Changing a nanobody against the bacterial PTS system glucose-specific EIIA component

Target sequence: MSETLILKAPVSGVVYPLERVPDPVFAQKLVGDGLSVDPTDSCLRAPCAGEVIHVHPASHALTLRTAEGVEVLMHIGIDTVSMKGAGFTPRVKAGDRVETGAPLIDFDLDAVATQAKSLLTQIIITSL

Starting nanobody: EVQLVESGGGLVQAGGSLRLSCVASGITPDFYVMAWYRQPPGNERDWVATIEGQRTKYADSVKGRFTVSRDNAKNTLYLQMNSLEPEDTATYYCWDVLNRIWGQGTLVTVSS

Predicted complex (target, then binder):
């Protein structure tokens, strides 16, 4: 018997295929498969229950692992690491358990829109 | 600032092995998502392998011959290359995916 994992959108916005992302590693699915979102709000939220297993020091990327071992990488924008954490506020740290919808990272949507290469935010299953 | 420095390249005969290293310097890098690329002479950079956490992915051309690994205590990424072929001749680069930083490159020449 297999169980279905339901992922809720971690941020509101318009969904685009990964191939539209202006970064070859993501667009060519070299880290994993998933989709991207052009966000309309400013809080990345947990798409499912799980454990936070990594938060990048610049707070623009986070990986969540479910009890089933599914790992979800969420990466806000493209070239957002160049902001060096400005405009990003993590609400969690590695080791934290979260429920679906829990706030993970607050980000300054306007700052990302003006300073980053792209707002497209990647949601990638890395465990497959 | 983080800088990536590859090493371990050189001349090797077909069938041989090399281990490449990519060492981070400066402010501590994350190293959570890293990749190896290679650029054959006169060609574009081609993806070789990605490591995310404990998971690895490989280009079909290198599966079973190359192994990526890392040692977080040493801030070092490795590429073990076995059963080398002349077609593996290239400059090899490490790429820090989340920091978006390329290394300097290290040349591997495989002769028959």
């Amino acid at each position: 018997m297999s169980e279905t994992l339901i992922l809720k959108a971690p941020v509101s916005g318009v969904v685009y295929p990964l191939e539209r992302v202006p970064d070859p590693v993501f667009a060519q699915k070299l880290v994993g498969d998933g989709l991207s979102v052009d966000p309309t709000d400013s809080c990345l939220r947990a798409p499912c229950a799980g454990e936070v297993i990594h938060v990048h020091p610049a707070s623009h990327a986070l990986t969540l692992r479910t009890a089933e071992g599914v790992e979800v990488l969420m990466h806000i924008g493209i070239d957002t690491v160049s902001m060096k954490g400005a405009g990003f506020t993590p609400r969690v740290k590695a080791g934290d358990r979260v429920e679906t919808g829990a706030p993970l990272i607050d980000f300054d949507l306007d700052a990302v829109a003006t300073q980053a290469k792209s707002l497209l935010t990647q949601i990638i299953i890395t465990s497959l | 600032e983080v800088q990536l420095v590859e090493s371990g390249g050189g001349l090797v005969q077909a069938g041989g092995s090399l281990r490449l290293s990519c060492v981070a310097s400066g402010i501590t890098p994350d190293f959570y998502v890293m990749a190896w690329y290679r650029q054959p002479p006169g060609n574009e950079r081609d993806w070789v392998a990605t490591i995310e956490g404990q998971r690895t992915k490989y280009a079909d051309s290198v599966k079973g011959r190359f192994t990526v690994s890392r040692d977080n205590a040493k801030n070092t990424l490795y590429l073990q290359m076995n059963s080398l072929e002349p077609e593996d001749t290239a400059t090899y680069y490490c790429w820090d995916v989340l920091n978006r930083i390329w290394g300097q490159g290290t040349l591997v020449t495989v002769s028959s």

The target site offers hydrophobic side chains (Val25, Phe26, Leu30, Val31), a histidine cluster (His54, His56, His60, His75), acidic residues (Asp23, Glu71, Asp79) and the chain's end (Thr126 to Leu128). Numbering runs sequentially along each chain, without an antibody scheme.

All structures and outcomes here are computed predictions, and none comes from an experiment. Each nanobody mutant is built from and compared with the reference, the best design so far.

1. Q: What do p.Glu52Gln (CDR2) and p.Leu98Ser (CDR3) do? A: Predicted affinity falls sharply. Glu52 hydrogen-bonds to target Thr126, and Leu98 rests against target His56 and Ala61, but the mutant cannot be placed reliably. Serine may be too small to replace leucine, though the two effects cannot be separated.

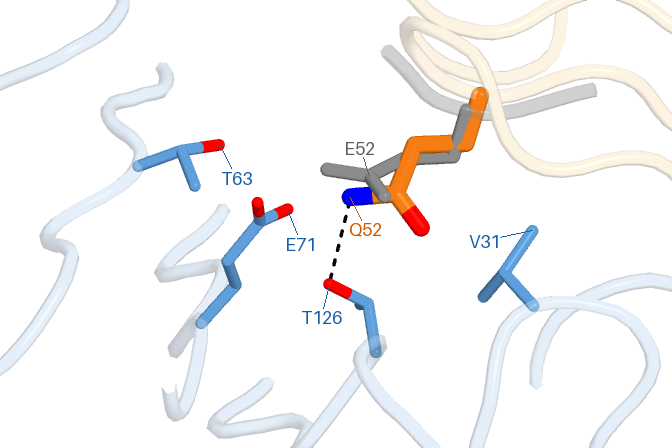
Change p.Glu52Gln near target Val31, Glu71 and Thr126, with the old side chain gray, the new orange and the target residues blue. In every panel, a dashed line is a polar contact in that particular model; the text follows the consensus of the predictions, so the two can differ.

2. Q: How do p.Thr28Gly (CDR1) and p.Lys57Arg (CDR2) fare? A: They are predicted to be helpful, and this mutant becomes the reference. Lys57 lies against target Leu30, whereas arginine's branched tip can donate more hydrogen bonds, and Arg57 bonds to the backbone of target Val31, Thr126 and Leu128. Position 28 makes no lasting contact either way, so arginine is the likelier contributor.

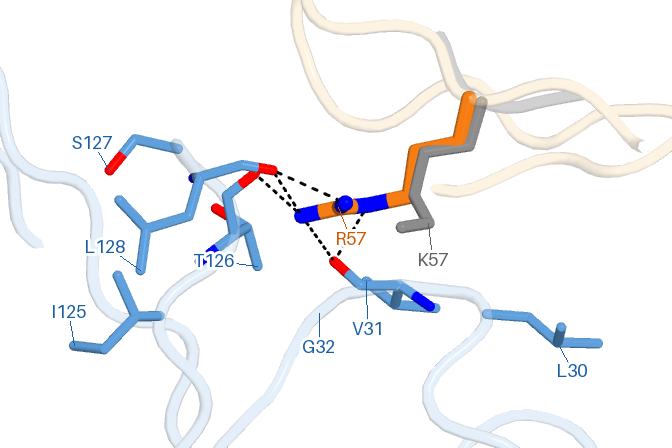
Change p.Lys57Arg beside target Leu30, Val31, Thr126 and Leu128.

3. Q: What follows from p.Asp30Gly, p.Tyr32Asn, p.Arg55Tyr and p.Leu98Asn? A: The mutant is predicted to bind far worse, with no dependable placement. In the reference, Asp30 and Tyr32 of CDR1 engage target His54, while Leu98 meets target His56. Smaller residues probably leave these histidines uncovered, and Tyr55 cannot replace arginine's salt bridge to target Glu71.

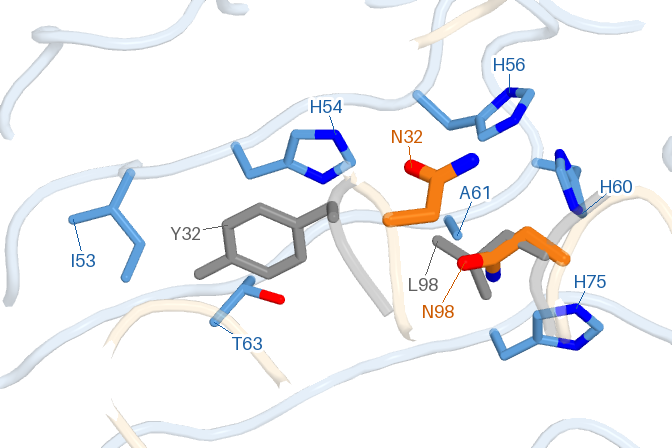
Changes p.Leu98Asn and p.Tyr32Asn, overlaid on the reference pose near target His54 and His56.

4. Q: What about p.Tyr32Leu, p.Val33Ile, p.Thr50Phe and p.Arg55His? A: The modelled interaction gets much weaker. Phe50 touches target Leu30 but lacks threonine's hydrogen bond to its backbone. His55 loses the bridge to target Glu71, and Leu32 loses target Thr63, while Ile33 keeps target Val31. Added hydrophobic bulk apparently cannot repay the lost polar bonds.

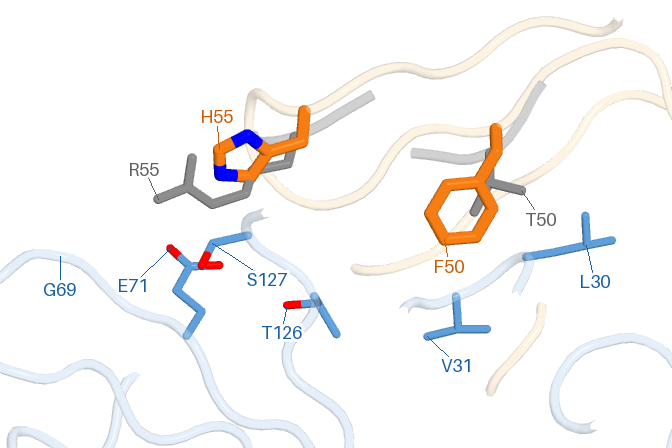
Changes p.Arg55His and p.Thr50Phe with target Leu30, Val31 and Glu71.

5. Q: How do p.Tyr32Trp and p.Arg100His affect binding? A: They are predicted to weaken it greatly. Arg100 in CDR3 forms salt bridges with target Asp23 and Asp79; the shorter, mostly neutral histidine touches both without pairing charges. That loss may outweigh Trp32's new contact with target Ile53 and hydrogen bond to target Thr63.

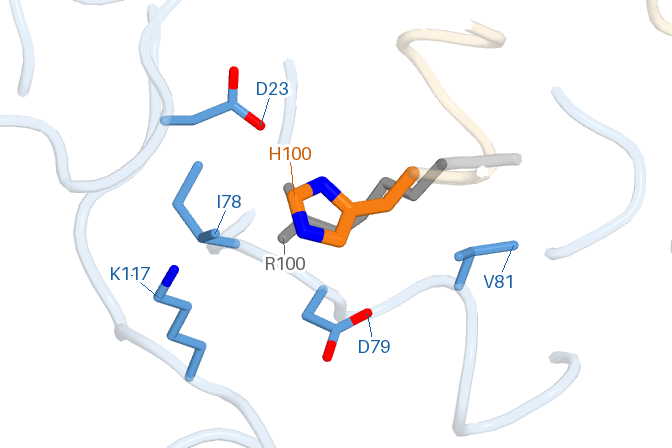
Change p.Arg100His near target Asp23, Asp79 and Val81.

6. Q: What comes of p.Tyr32Gln, p.Val33Thr, p.Arg55Lys and p.Arg100Phe? A: Predicted affinity falls steeply, and the pose is too uncertain to read new contacts. Plausible costs are the missing aromatic ring against target His54 and the missing positive charge beside target Asp23.

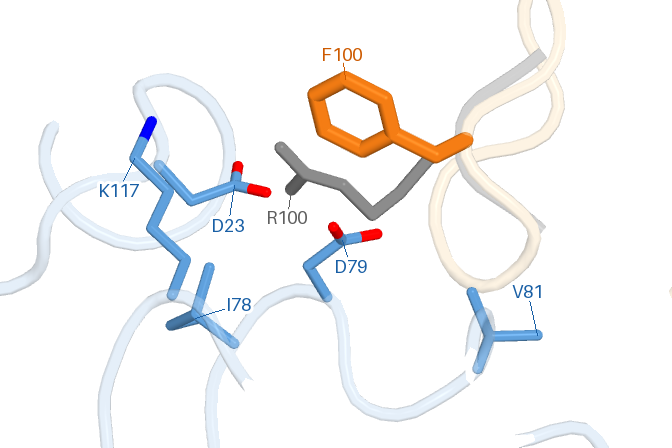
Change p.Arg100Phe, overlaid on the reference pose near target Asp23 and Asp79.

7. Q: What do p.Glu52Ala, p.Arg55Gly, p.Val97Ile and p.Asn99Ser do? A: Predicted affinity rises sharply, and all four enter the reference. Ala52 removes a negative charge near target Glu71, which loses its bridge to Arg55 but gains a hydrogen bond from the backbone of binder Gln54. In CDR3, the larger Ile97 reaches target Val31 as well as Val25, and Ser99 preserves the bond to target His56. Less repulsion and fuller packing may both contribute.

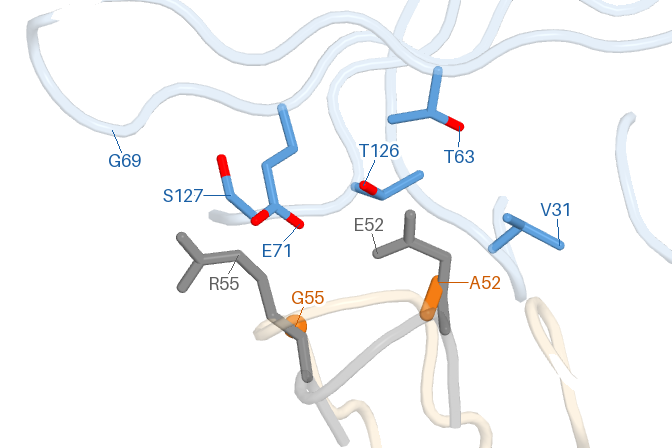
Changes p.Glu52Ala and p.Arg55Gly beside target Glu71, Thr126 and Ser127.

8. Q: How do p.Tyr32Pro, p.Gln54Gly, p.Gly55Asn and p.Ser99Ala fare? A: Together they are predicted to be harmful. Pro32 gives up tyrosine's contacts with target Ile53, His54 and Thr63, Gly54 releases target Glu71, and Ala99 has no hydroxyl for target His56. Asn55 settles against target Thr126 and Ser127, apparently too little to compensate.

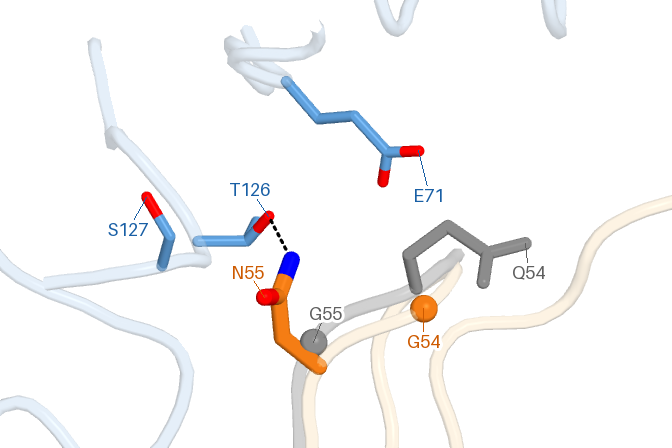
Changes p.Gly55Asn and p.Gln54Gly with target Glu71, Thr126 and Ser127.

9. Q: What follows from p.Val33Asn and p.Gln54Ser? A: The pair is predicted to be harmless but no improvement, so the reference stays. Asn33 loses valine's contact with target Val31. Ser54 keeps the backbone bond to target Glu71 and trades packing for another hydrogen bond. These effects may cancel, or each may be small.

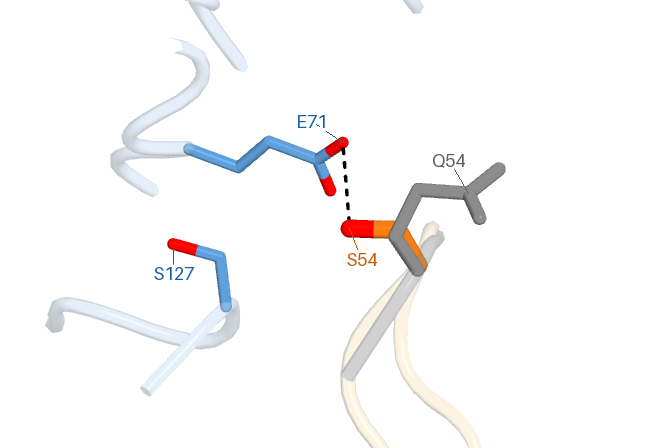
Change p.Gln54Ser beside target Glu71 and Ser127.

10. Q: What about p.Asp30Val, p.Thr50Ile, p.Arg57Ser and p.Leu98Gln? A: This mutant is predicted to bind much worse. The nonpolar Val30 and Ile50 forfeit hydrogen bonds to target His54 and Leu30, respectively. Short Ser57 bonds to target Leu30 instead of Val31 and Leu128, and Gln98 loses target Ala61. The cost is probably shared.

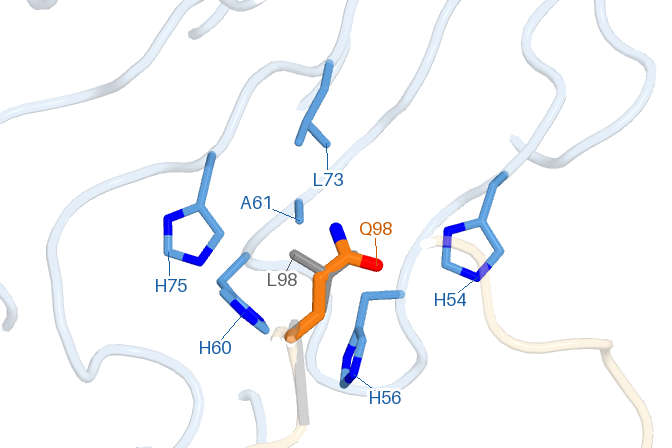
Change p.Leu98Gln near target His56, His60 and Ala61.

11. Q: What comes of p.Asp30Pro, p.Tyr32Arg, p.Thr50Ala and p.Arg57Lys? A: The modelled interaction gets weaker. Arg32 gains a salt bridge to target Glu71, but positions 30, 50 and 57 all lose their hydrogen bonds. Lys57 merely leans on target Lys29 and Leu30, consistent with arginine better suiting the exposed backbone nearby.

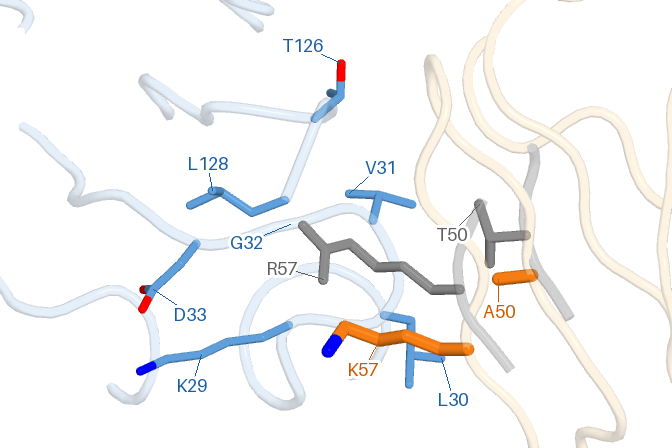
Changes p.Arg57Lys and p.Thr50Ala with target Lys29, Leu30 and Val31.

12. Q: How do p.Ile97Leu and p.Leu98Val affect binding? A: They are predicted to weaken it severely. Leu97 adds contact with target Phe26, but the shorter Val98 loses target Ala61 and its backbone bond to target His60. Neighbouring Ser99 also loses its bond to target His56. Side-chain shape, beyond hydrophobicity, seems to matter in CDR3.

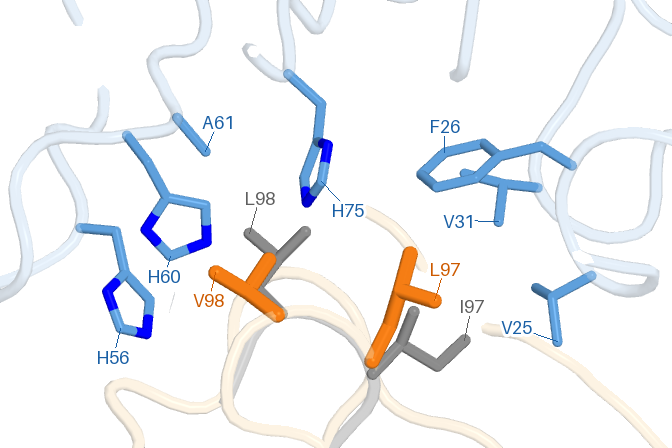
Changes p.Leu98Val and p.Ile97Leu near target Phe26, His56, His60 and Ala61.

13. Q: What do p.Ala52Ser, p.Gly53Ala, p.Arg57His and p.Ser99Gln do? A: Predicted affinity falls a long way. The nanobody sits differently: Ser52 and Ala53 now meet target Leu30, and His57 has no stable partner, although Gln99 still bonds to target His56. Losing arginine's hold on the target backbone may let CDR2 shift.

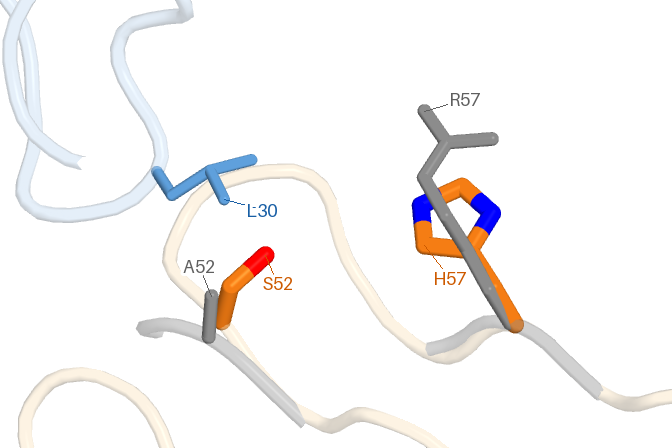
Changes p.Arg57His and p.Ala52Ser near target Leu30, with the reference overlaid on the mutant's pose.

14. Q: How do p.Arg57Tyr and p.Ser99Ala fare? A: The mutant is predicted to bind worse. Tyr57 takes over much of arginine's role, covering target Val31 and Gly32 and bonding to the backbone of target Thr126 and Leu128. Ala99 loses the hydrogen bond to target His56, a possible cause, though neither change is tested alone.

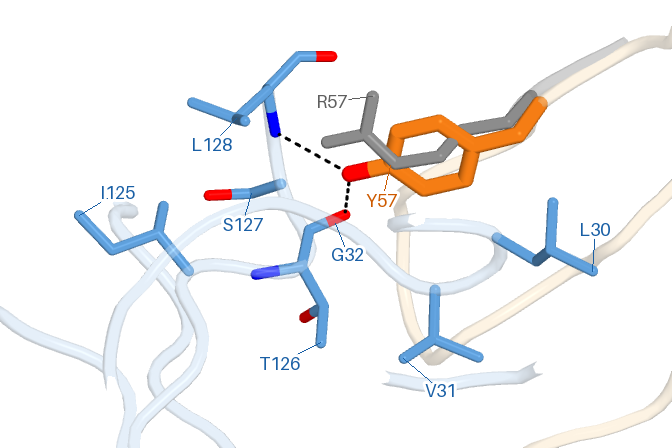
Change p.Arg57Tyr beside target Val31, Gly32, Thr126 and Leu128.

15. Q: What follows from p.Tyr32Phe, p.Val33Glu, p.Leu98Ile and p.Ser99Lys? A: The set is predicted to be harmful. Phe32 retains tyrosine's contacts, suggesting the cost lies elsewhere. Glu33 leaves target Val31, Lys99 loses the bond to target His56, and Ile98 gains target His75 but loses target Ala61 and the bond to target His60.

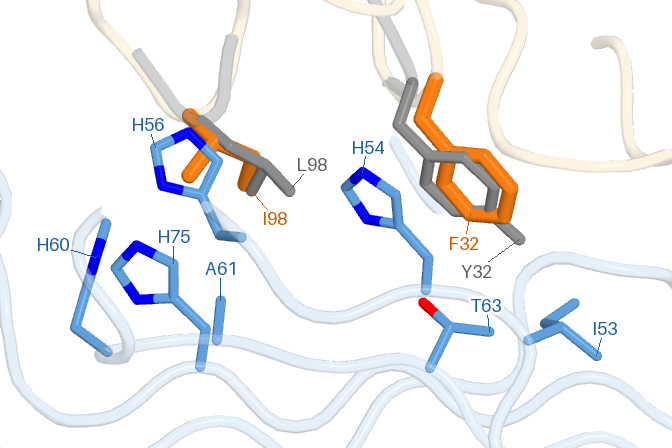
Changes p.Leu98Ile and p.Tyr32Phe with target His54, His56, His60 and His75.

16. Q: What about p.Gly55Lys, p.Ile97Leu, p.Leu98Ile and p.Ser99Ala? A: The modelled interaction gets far weaker. Lys55, Leu97 and Ile98 add packing against target Ser127, Phe26 and His75, respectively. However, binder positions 54, 98 and 99 lose hydrogen bonds to target Glu71, His60 and His56, which may matter more than that packing or the new bonds from binder Tyr32.

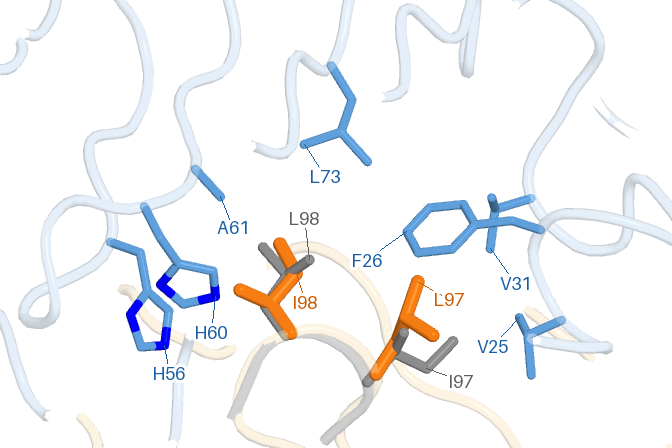
Changes p.Leu98Ile and p.Ile97Leu near target Val25, Phe26, His56 and Ala61.

17. Q: How do p.Tyr32His and p.Ala52Tyr affect binding? A: They are predicted to weaken it greatly. His32 bonds to target Thr63 but loses target Ile53. Tyr52 reaches target Val31, while binder Arg57 stops packing there and binder Gln54 loses its bond to target Glu71. The bulky ring may crowd its CDR2 neighbours.

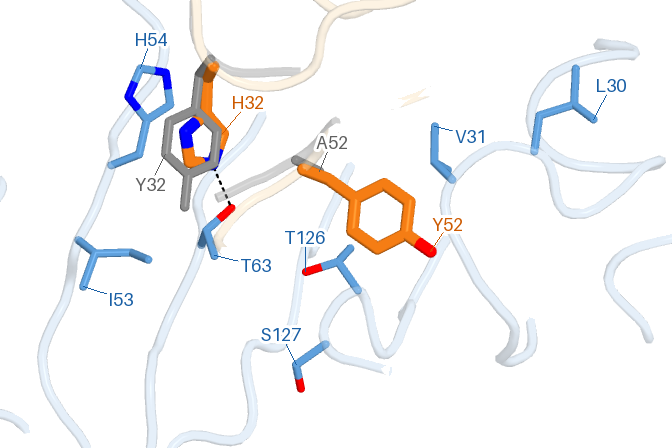
Changes p.Tyr32His and p.Ala52Tyr with target Val31, His54, Thr63 and Thr126.

18. Q: What comes of p.Phe31Val, p.Tyr32Phe, p.Val33Asn and p.Gln54Ser? A: Predicted affinity rises, and this mutant becomes the reference. Phe32 still covers target Ile53, His54 and Thr63, Ser54 adds a bond to target Glu71, and binder position 31 has no persistent contact before or after. The changes at 33 and 54 are neutral together in mutant 9, pointing to those at 31 and 32. The contacts do not explain the gain, and Leu98 even loses its links to target His60 and Ala61.

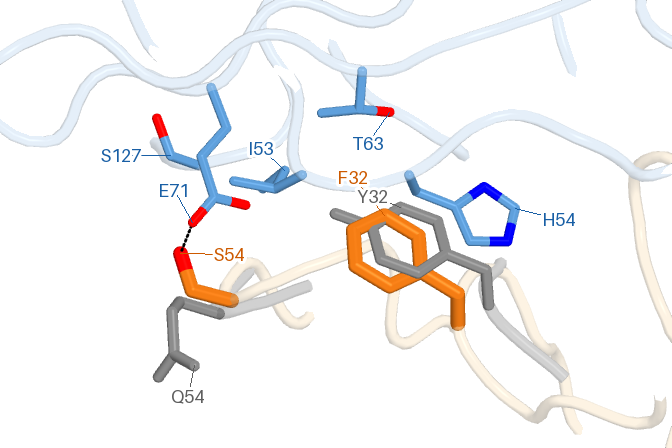
Changes p.Tyr32Phe and p.Gln54Ser beside target Ile53, His54, Thr63 and Glu71.

The best design overall is mutant 18, predicted to bind far better than the start. It carries p.Thr28Gly, p.Phe31Val, p.Tyr32Phe, p.Val33Asn, p.Glu52Ala, p.Gln54Ser, p.Arg55Gly, p.Lys57Arg, p.Val97Ile and p.Asn99Ser.

Final sequence: EVQLVESGGGLVQAGGSLRLSCVASGIGPDVFNMAWYRQPPGNERDWVATIAGSGTRYADSVKGRFTVSRDNAKNTLYLQMNSLEPEDTATYYCWDILSRIWGQGTLVTVSS

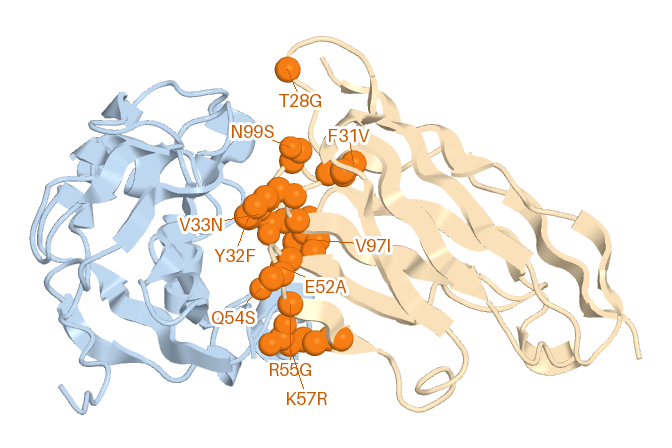
The final complex, with the target pale blue, the binder pale orange and side chains differing from the start as orange spheres.

What does this target want? Around its hydrophobic patch, the predictions favor binder Trp47 and Thr50 against target Leu30, Ile97 against target Val25 and Val31, and Arg57 bonding to the target backbone. At the target's histidines, they favor Asp30, phenylalanine or tyrosine at 32, leucine at 98 and a small hydrogen-bonding residue at 99. Near target Glu71 they favor a small, uncharged residue at binder position 52 and serine or glutamine at 54, while Arg100 pairs with target Asp23.

The predictions disfavor an acid or a bulky ring at binder position 52, replacing Leu98 even with a similar residue, removing the charge at 100, and giving up hydrogen bonds at 50, 57 or 99. Every mutant combines changes, so these preferences for single positions remain inferences.